A histidine flanked by two cysteines, on a loop of the catalytic chain of Synechocystis ferredoxin-thioredoxin reductase, was the most distinctive residue of this site, which also took in neighboring loops and helices. The binder was a 122-residue nanobody. All structures and binding effects described here were computed, and none was measured.

Target sequence: MTSSDTQNNKTLAAMKNFAEQYAKRTDTYFCSDLSVTAVVIEGLARHKEELGSPLCPCRHYEDKEAEVKNTFWNCPCVPMRERKECHCMLFLTPDNDFAGDAQDIPMETLEEVKASMA

Starting nanobody: QLQLVESGGGLVQPGGSLRLSCAASGFVSKYDFLAWVRQPHGKGLEYIATIYGKSGLTWYSDSVKGRFTISRDNAKNTLYLQMNSLKPEDTAMYYCAKTNYFPKGGGSLDYKGQGTQVTVSS

A model of the two together, with the target as the first chain:
Amino acid sequence: MTSSDTQNNKTLAAMKNFAEQYAKRTDTYFCSDLSVTAVVIEGLARHKEELGSPLCPCRHYEDKEAEVKNTFWNCPCVPMRERKECHCMLFLTPDNDFAGDAQDIPMETLEEVKASMA
Amino acid sequence: QLQLVESGGGLVQPGGSLRLSCAASGFVSKYDFLAWVRQPHGKGLEYIATIYGKSGLTWYSDSVKGRFTISRDNAKNTLYLQMNSLKPEDTAMYYCAKTNYFPKGGGSLDYKGQGTQVTVSS
Repeated sequence: MTSSDTQNNKTLAAMKNFAEQYAKRTDTYFCSDLSVTAVVIEGLARHKEELGSPLCPCRHYEDKEAEVKNTFWNCPCVPMRERKECHCMLFLTPDNDFAGDAQDIPMETLEEVKASMA
Repeated sequence: QLQLVESGGGLVQPGGSLRLSCAASGFVSKYDFLAWVRQPHGKGLEYIATIYGKSGLTWYSDSVKGRFTISRDNAKNTLYLQMNSLKPEDTAMYYCAKTNYFPKGGGSLDYKGQGTQVTVSS
């Protein structure tokens, strides 16, 4: 294992900022339970660090590097860009049963979830 | 390592009910998602219900929504599936599983058990 920035909150903060800006731009909302949102953002940050791109964390892949090159599932993925269809429940249209009313998430919530998953 | 043991399957008439249990031992976080998946003979796996540990937020596939109820007893570390109004098309091997995220359109299946057979026939 080469030096990895697994404790580097800069990537986590970058994914948080991306998610907040994208939700606002697309008129979508985070889950009513923000800990679900935090789990997904942590997964995006992990993929960004490990693969160089924020490949969707909510899918099984046989070859993640090939999927990154394909780009289809790099967040924001093609289904989300085309149909507002997020399989991670990260970006939810207001009529979705899981949608809350927030488009922002505290960094503390992300740090708490990351610490409990480590 | 997490181990999952399903039980409660059996033969039941259409319109009947069954309650499946999944005993979990090992690492289950409040941030984990637990799910029931099924596999009809000769077919692929279908996610049918999922529950989030922290909040109990649930998801159901359209094929079972309104008929099945997923629940969790944290004290017993046990996942349940109450199956009502059973139909022949519900015949399958049923598995419980831990997943990292909500399975909608697919997800990683971690630590499924041996399964329990449910057969619905007259």

Numbering runs sequentially along each chain, without an antibody scheme, and residues are the binder's unless marked as the target's. At the start, Y31, F33 and Y52 lay along the helix carrying target S35, V36 and V39, while K54 formed a salt bridge with target D33. L57, W59 and F102 gathered around target F98, and Y101 rested against target V39, V40, P57 and C58. Each step was made on the best design so far, called the reference, and compared with it.

The first swap, S108D, left predicted binding about the same. Serine had only grazed target H60, whereas aspartate hydrogen-bonded to it. Elsewhere, K30 and Y31 picked up target E112, but W59 and F102 let go of target F98. A new hydrogen bond need not bring a net gain, and the start remained the reference.

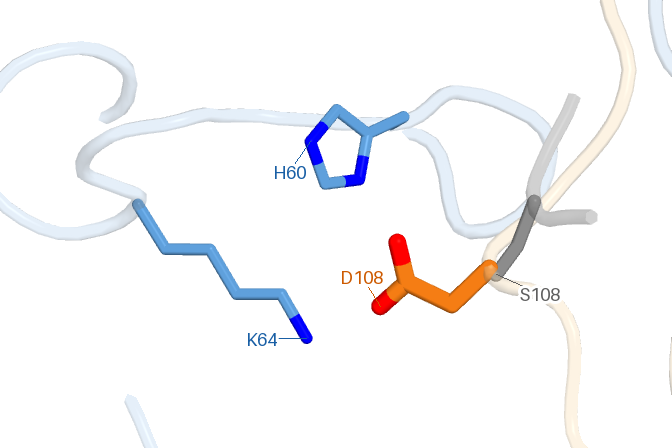
S108D near target H60 and K64, with the old side chain in gray, the new one in orange and target residues in blue. Only one of the repeated predictions is pictured each time, with dashes for its possible hydrogen bonds; the text goes by what most predictions agree on, which may be fewer bonds.

L57M gave a better predicted binder. Leucine had touched only target F98, and methionine kept that contact while reaching target C31 and M89. Its longer, unbranched chain probably fitted this nonpolar patch more fully, outweighing losses such as the hydrogen bond from S55 to target D33. This design became the reference.

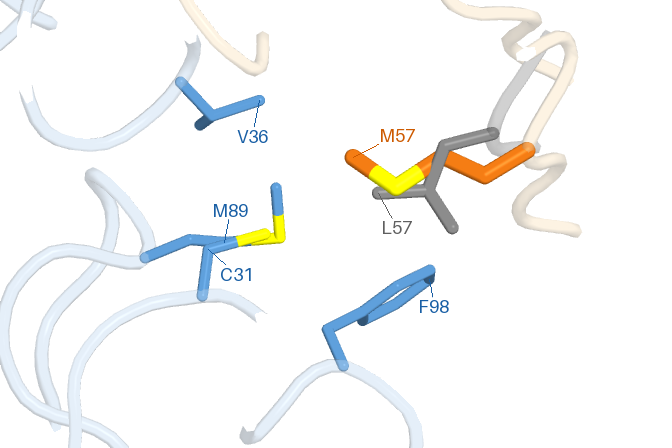
L57M among target C31, V36, M89 and F98.

With G105W and S108D together, predicted binding was far stronger. Glycine had offered a backbone hydrogen bond to target R59, whereas tryptophan laid its broad ring against target E85 and H87. D108 added a hydrogen bond to target H60, and F102 regained target F98. Since S108D alone had made little difference earlier, the tryptophan was the likelier source of the gain. Both swaps were carried forward.

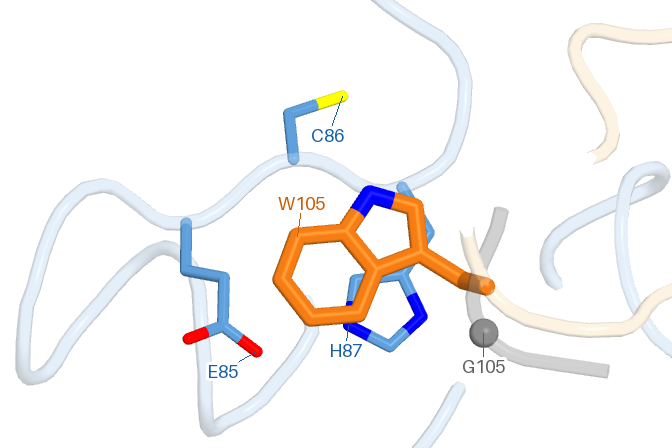
G105W beside target E85, C86 and H87.

The next step combined W105D with D108A, and predicted binding weakened. Aspartate at 105 exchanged the contacts with target E85 and H87 for a backbone hydrogen bond to target R59. Alanine still touched target H60 but lost the hydrogen bond to it. New backbone bonds, from A108 to target C58 and from G106 to target H60, apparently did not compensate, and the reference stood.

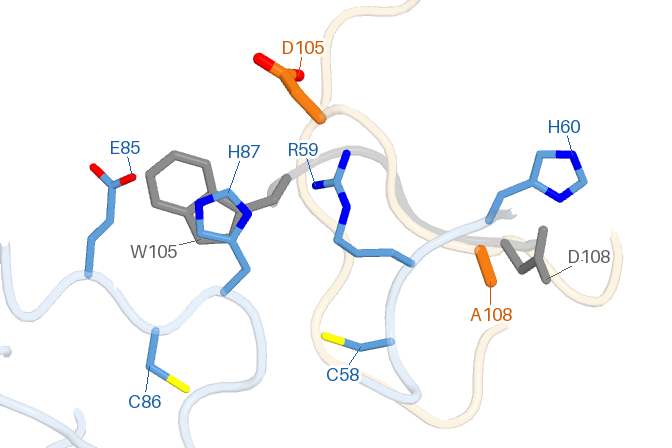
D108A and W105D with target C58, R59, H60, E85 and H87.

K54Y plus Y101M produced a far poorer predicted binder. Tyrosine at 54 stayed against target S35 but had no charge to pair with target D33. Methionine at 101 retained target V40 and C58, while giving up target V39 and P57 and the hydrogen bond that Y101 made to target R46 in the reference. Either swap could have done much of the damage, and neither was kept.

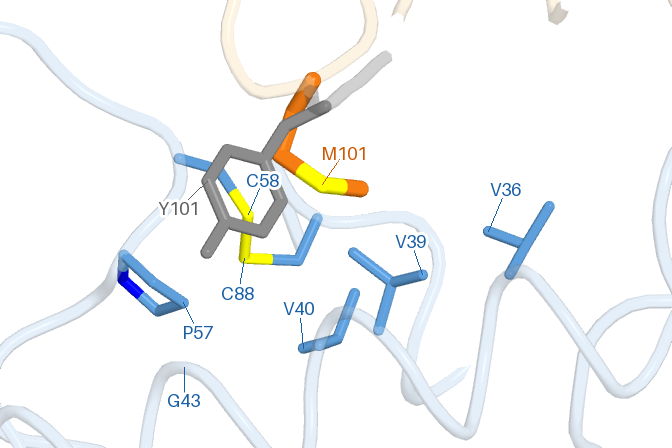
Y101M with target V39, V40, P57 and C58 among the surrounding residues.

Pairing N100K with W105D made predicted binding slightly weaker. Asparagine had hardly reached target V39, but lysine lay against target V39 and M117 and formed a salt bridge with target E42, though close to the like charge of target R46. D105 lost the tryptophan's contacts and only brushed target R59. The lysine may have offset part of that loss, but it was not tested alone, and the pair was dropped.

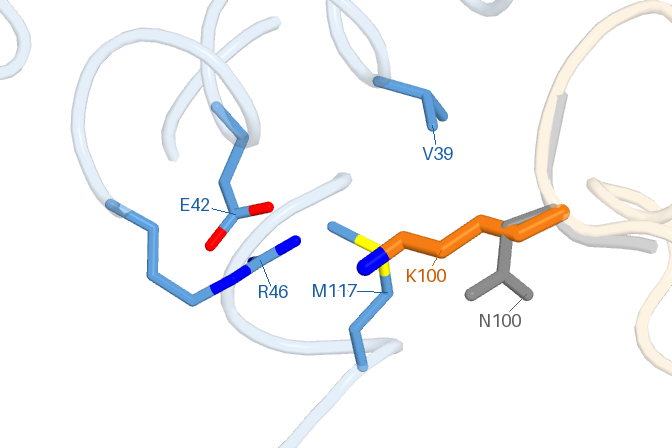
N100K near target V39, E42, R46 and M117.

After Y101W and F102L, predicted binding was far weaker. The nanobody shifted on the target, with W101 leaving the helix to lie against target C58 and the loop from target C86 to M89. L102 still met target M89 and F98, but F33 lost target V36 and K54 lost its salt bridge. The new loop contacts seemed a poor trade for the original seating, so the reference was unchanged.

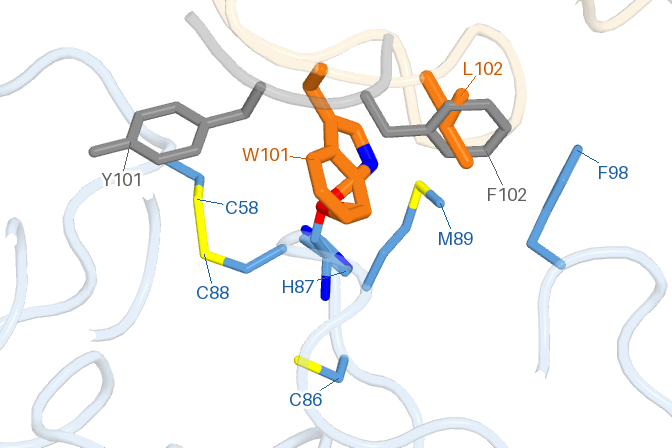
Y101W and F102L with target C58, H87, M89 and F98, the old binder overlaid on the new pose.

Y101W with T58Y likewise made a far poorer predicted binder. Position 58 only skimmed target F98 as either residue. This time W101 stayed by target V39, P57 and C58, but hydrogen-bonded to the backbone of target P57 in place of target R46. W59 also came away from target F98, possibly disturbed by its bulkier neighbor. The two effects could not be separated here, and both swaps were discarded.

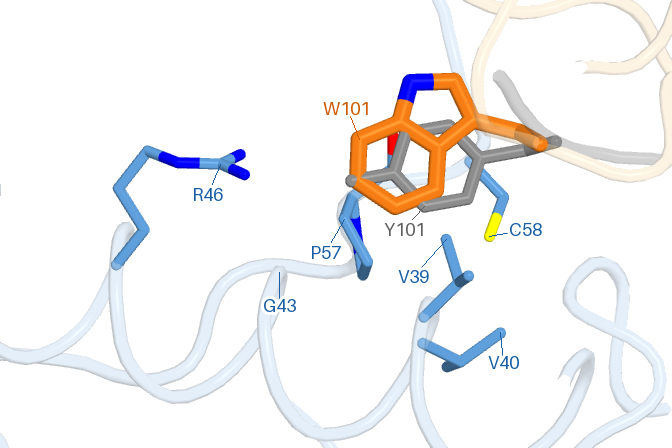
Y101W amid target V39, V40, G43, R46, P57 and C58.

W105S and G107M together weakened predicted binding. Serine did not reproduce the tryptophan's contacts with target E85 and H87, and merely grazed target R59. Methionine at 107 settled against target C58, which glycine had touched lightly, but M57 lost target C31 and F102 lost target F98. Bulk at 107 did not appear to substitute for bulk at 105, and the reference held.

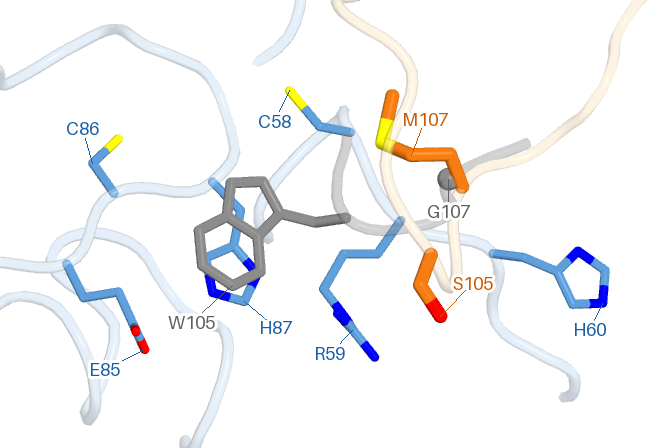
G107M and W105S alongside target C58, R59, H60, E85 and H87.

Predicted binding became far weaker with W59Y and F102L. Tyrosine at 59 still lay against target F98. Leucine at 102, however, made only glancing contact with target H87 and M89, where phenylalanine had rested on target M89 and F98. Shrinking two side chains around the same nonpolar patch probably left it poorly covered, despite a new salt bridge from K65 to target D97. Neither swap went forward.

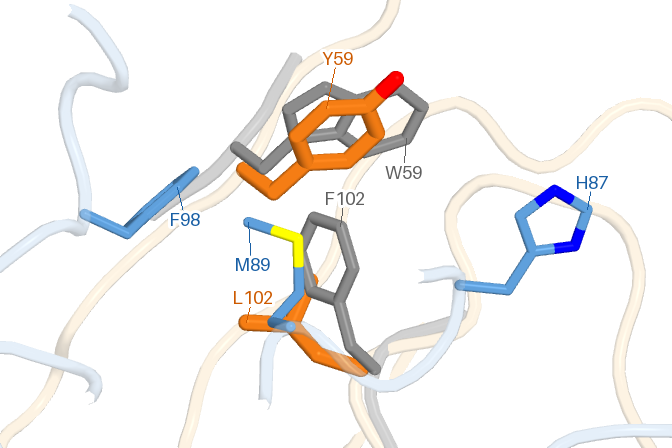
F102L and W59Y around target H87, M89 and F98.

K54R with F102Y gave a poorer predicted binder. Arginine preserved the salt bridge to target D33 but lost lysine's contact with target S35, while tyrosine met target M89 and F98 just as phenalanine's ring had. Such small differences did not clearly explain the decline. The reference stayed as it was.

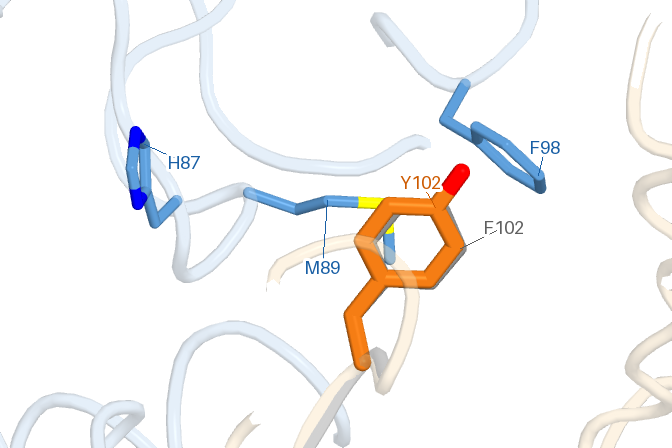
F102Y next to target H87, M89 and F98.

F33W and S55G made predicted binding slightly stronger. The larger ring at 33 kept target V36 and extended to target M89, linking helix and loop. Glycine at 55 gave up serine's contact with target D33, which M57 now touched. Wider nonpolar coverage was a plausible cause, although neither swap was tried separately. The pair entered the reference.

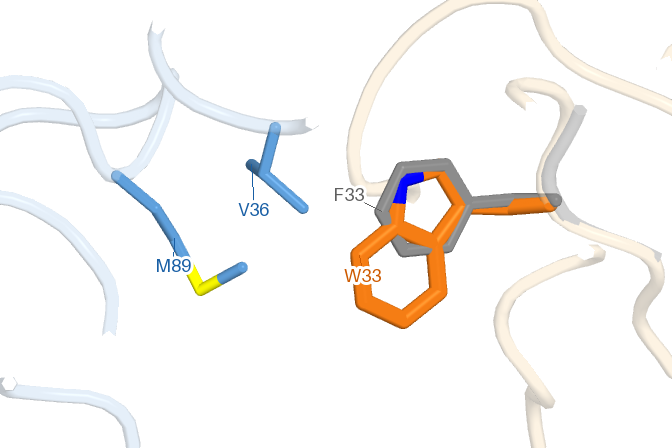
F33W with target V36 and M89.

On its own, F102Y left predicted binding essentially unchanged. Either ring lay against target M89 and F98, so the added hydroxyl seemed tolerated without being useful. This hinted that K54R had been the costlier half of the earlier pair, though the background had since changed. The reference kept F102.

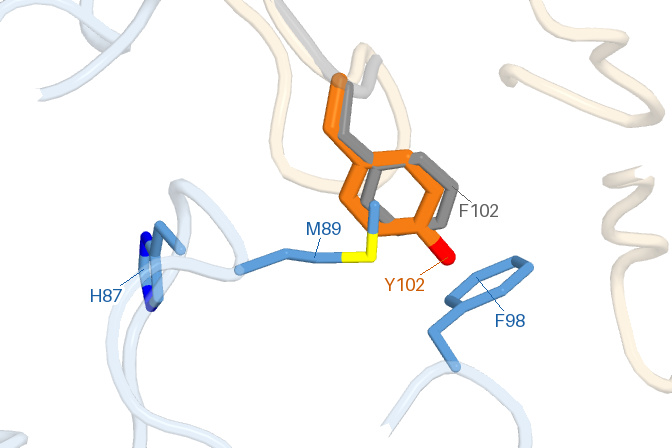
F102Y shown with target H87, M89 and F98.

D108A alone was neither a better nor a poorer predicted binder to any clear degree. Alanine lost the hydrogen bond to target H60 but stayed in contact with it. As with S108D, the bond seemed worth little, perhaps because it only replaced bonds that both partners could make with water. D108 was retained.

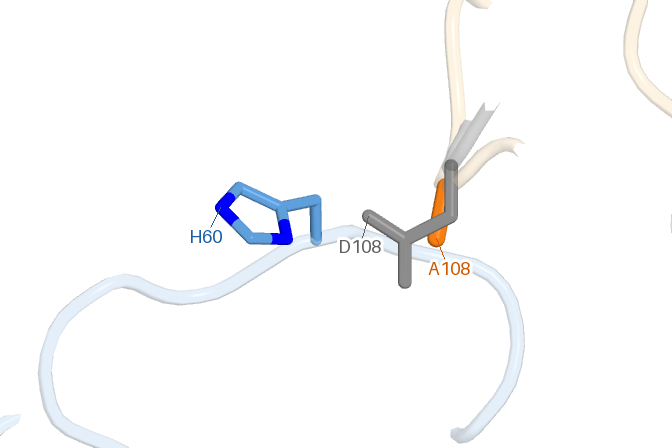
D108A beside target H60.

The single swap W105D led to weaker predicted binding. Aspartate formed a salt bridge with target R59 and a hydrogen bond to target H87, yet the ring's packing against target E85 and H87 was gone, and F102 slipped off target F98. Broad surface contact apparently mattered more here than polar pairing, which carries a cost for stripping water from a charge. W105 stayed.

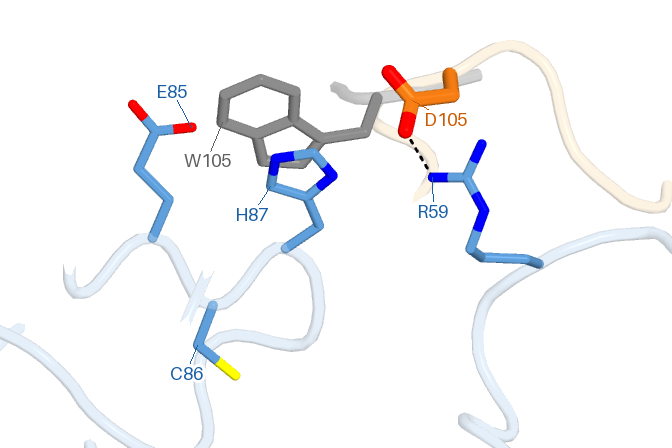
W105D among target R59, E85, C86 and H87.

Combining Y101M and G107I yielded a poorer predicted binder. Methionine only brushed target C58, R59 and H87, abandoning the tyrosine's seat between helix and loop and its bond to target R46. Isoleucine found no lasting partner where glycine had grazed target C58. The lost contacts pointed toward position 101, without ruling out a cost from stiffening the loop at 107. Both swaps were set aside.

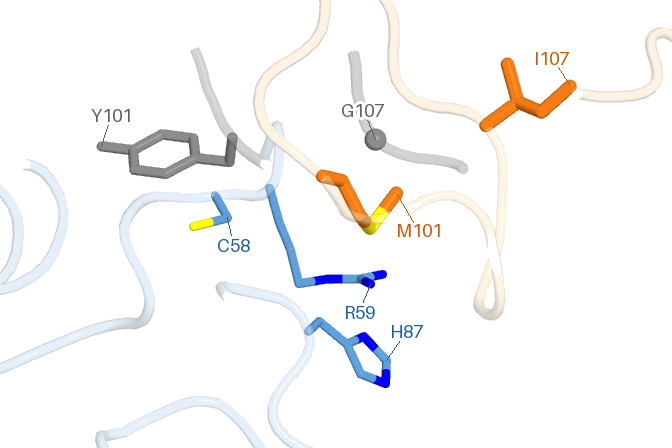
Y101M and G107I with target C58, R59 and H87, the old binder superimposed on the new pose.

With Y101W alone, predicted binding was weaker. Tryptophan covered the same target V39, V40, P57 and C58, but its hydrogen bond went to the backbone of target P57 instead of target R46. K54 lost its salt bridge to target D33, while K30 gained one to target E112. Tyrosine's size and hydroxyl placement probably suited this spot better, and it remained in the reference.

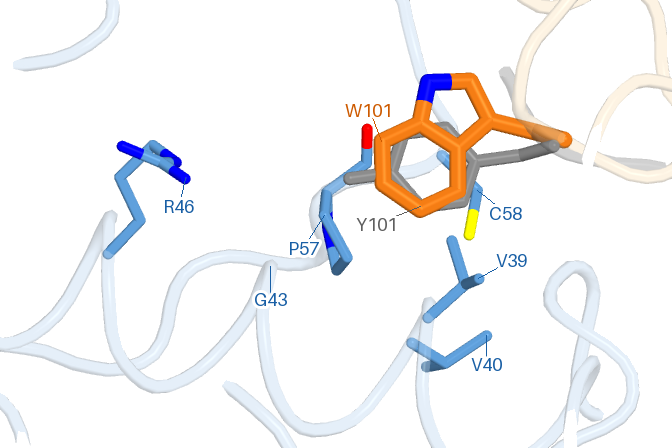
Y101W surrounded by target V39, V40, G43, R46, P57 and C58.

W105M was a slightly poorer predicted binder. Methionine held no stable contact in place of those with target E85 and H87, and Y101 lost its bond to target R46, although K104 moved against target H87. The contacts did not explain why this cost less than aspartate had. The swap was not kept.

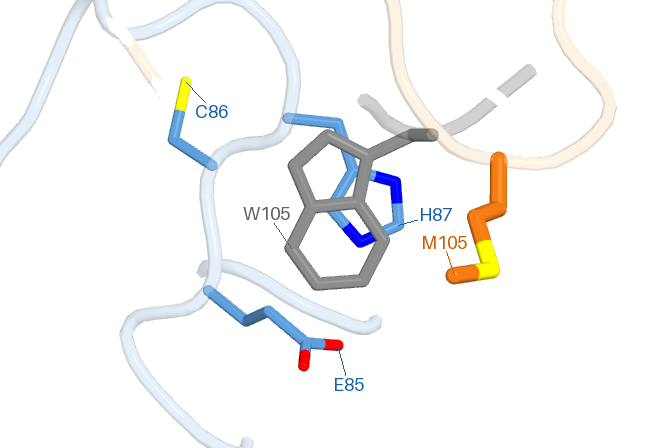
W105M near target E85, C86 and H87.

W33M together with Y52L left predicted binding far weaker. Methionine lost the tryptophan's hold on target V36 and M89, and leucine kept target V36 but could not hydrogen-bond to target S35. The nanobody shifted, with K54 trading its salt bridge for backbone hydrogen bonds and Y101 leaving target V39. One or both rings probably helped seat the binder on the helix, and the reference kept them.

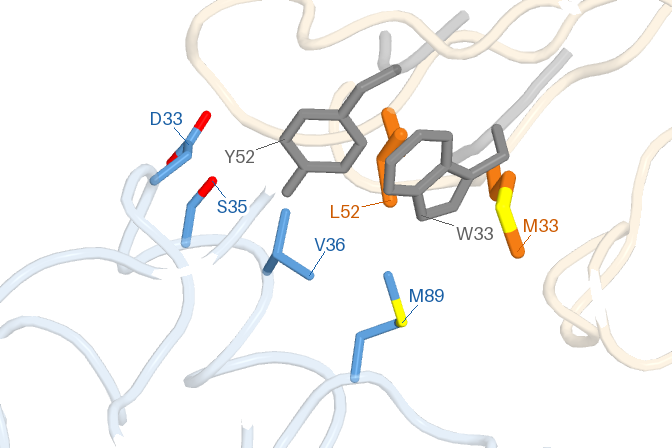
Y52L and W33M with target D33, S35, V36 and M89.

The best design overall carried F33W, S55G, L57M, G105W and S108D. It was a far better predicted binder than the start, and its interface was modelled with confidence.

Final nanobody: QLQLVESGGGLVQPGGSLRLSCAASGFVSKYDWLAWVRQPHGKGLEYIATIYGKGGMTWYSDSVKGRFTISRDNAKNTLYLQMNSLKPEDTAMYYCAKTNYFPKWGGDLDYKGQGTQVTVSS

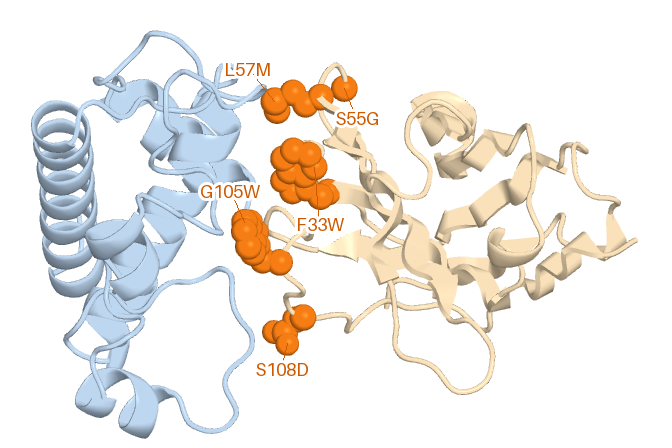
The whole final complex, with the target in pale blue, the binder in pale orange and side chains that differ from the start as orange spheres.

For this target, the predictions favored a broad, largely aromatic binding face. They preferred tryptophan at 105 against target E85 and H87, and tyrosine at 101 between target V39, V40, P57 and C58, with a hydrogen bond to target R46. The patch around target C31, M89 and F98 was best served by a flexible methionine at 57 and by phenylalanine or tyrosine at 102, with W59 alongside. Near target D33, S35 and V36, the favored set was W33, Y52 and a positively charged K54, though these positions, like 59, were changed only in pairs. Y31 also lay in the interface but was never varied, and position 108 accepted serine, aspartate or alanine about equally.

The predictions argued against small or charged residues at 105, methionine or tryptophan at 101, and combinations that removed the rings at 33, 52 or 102 or the charge at 54. An extra hydrogen bond or salt bridge generally did not repay the loss of a well-seated aromatic side chain.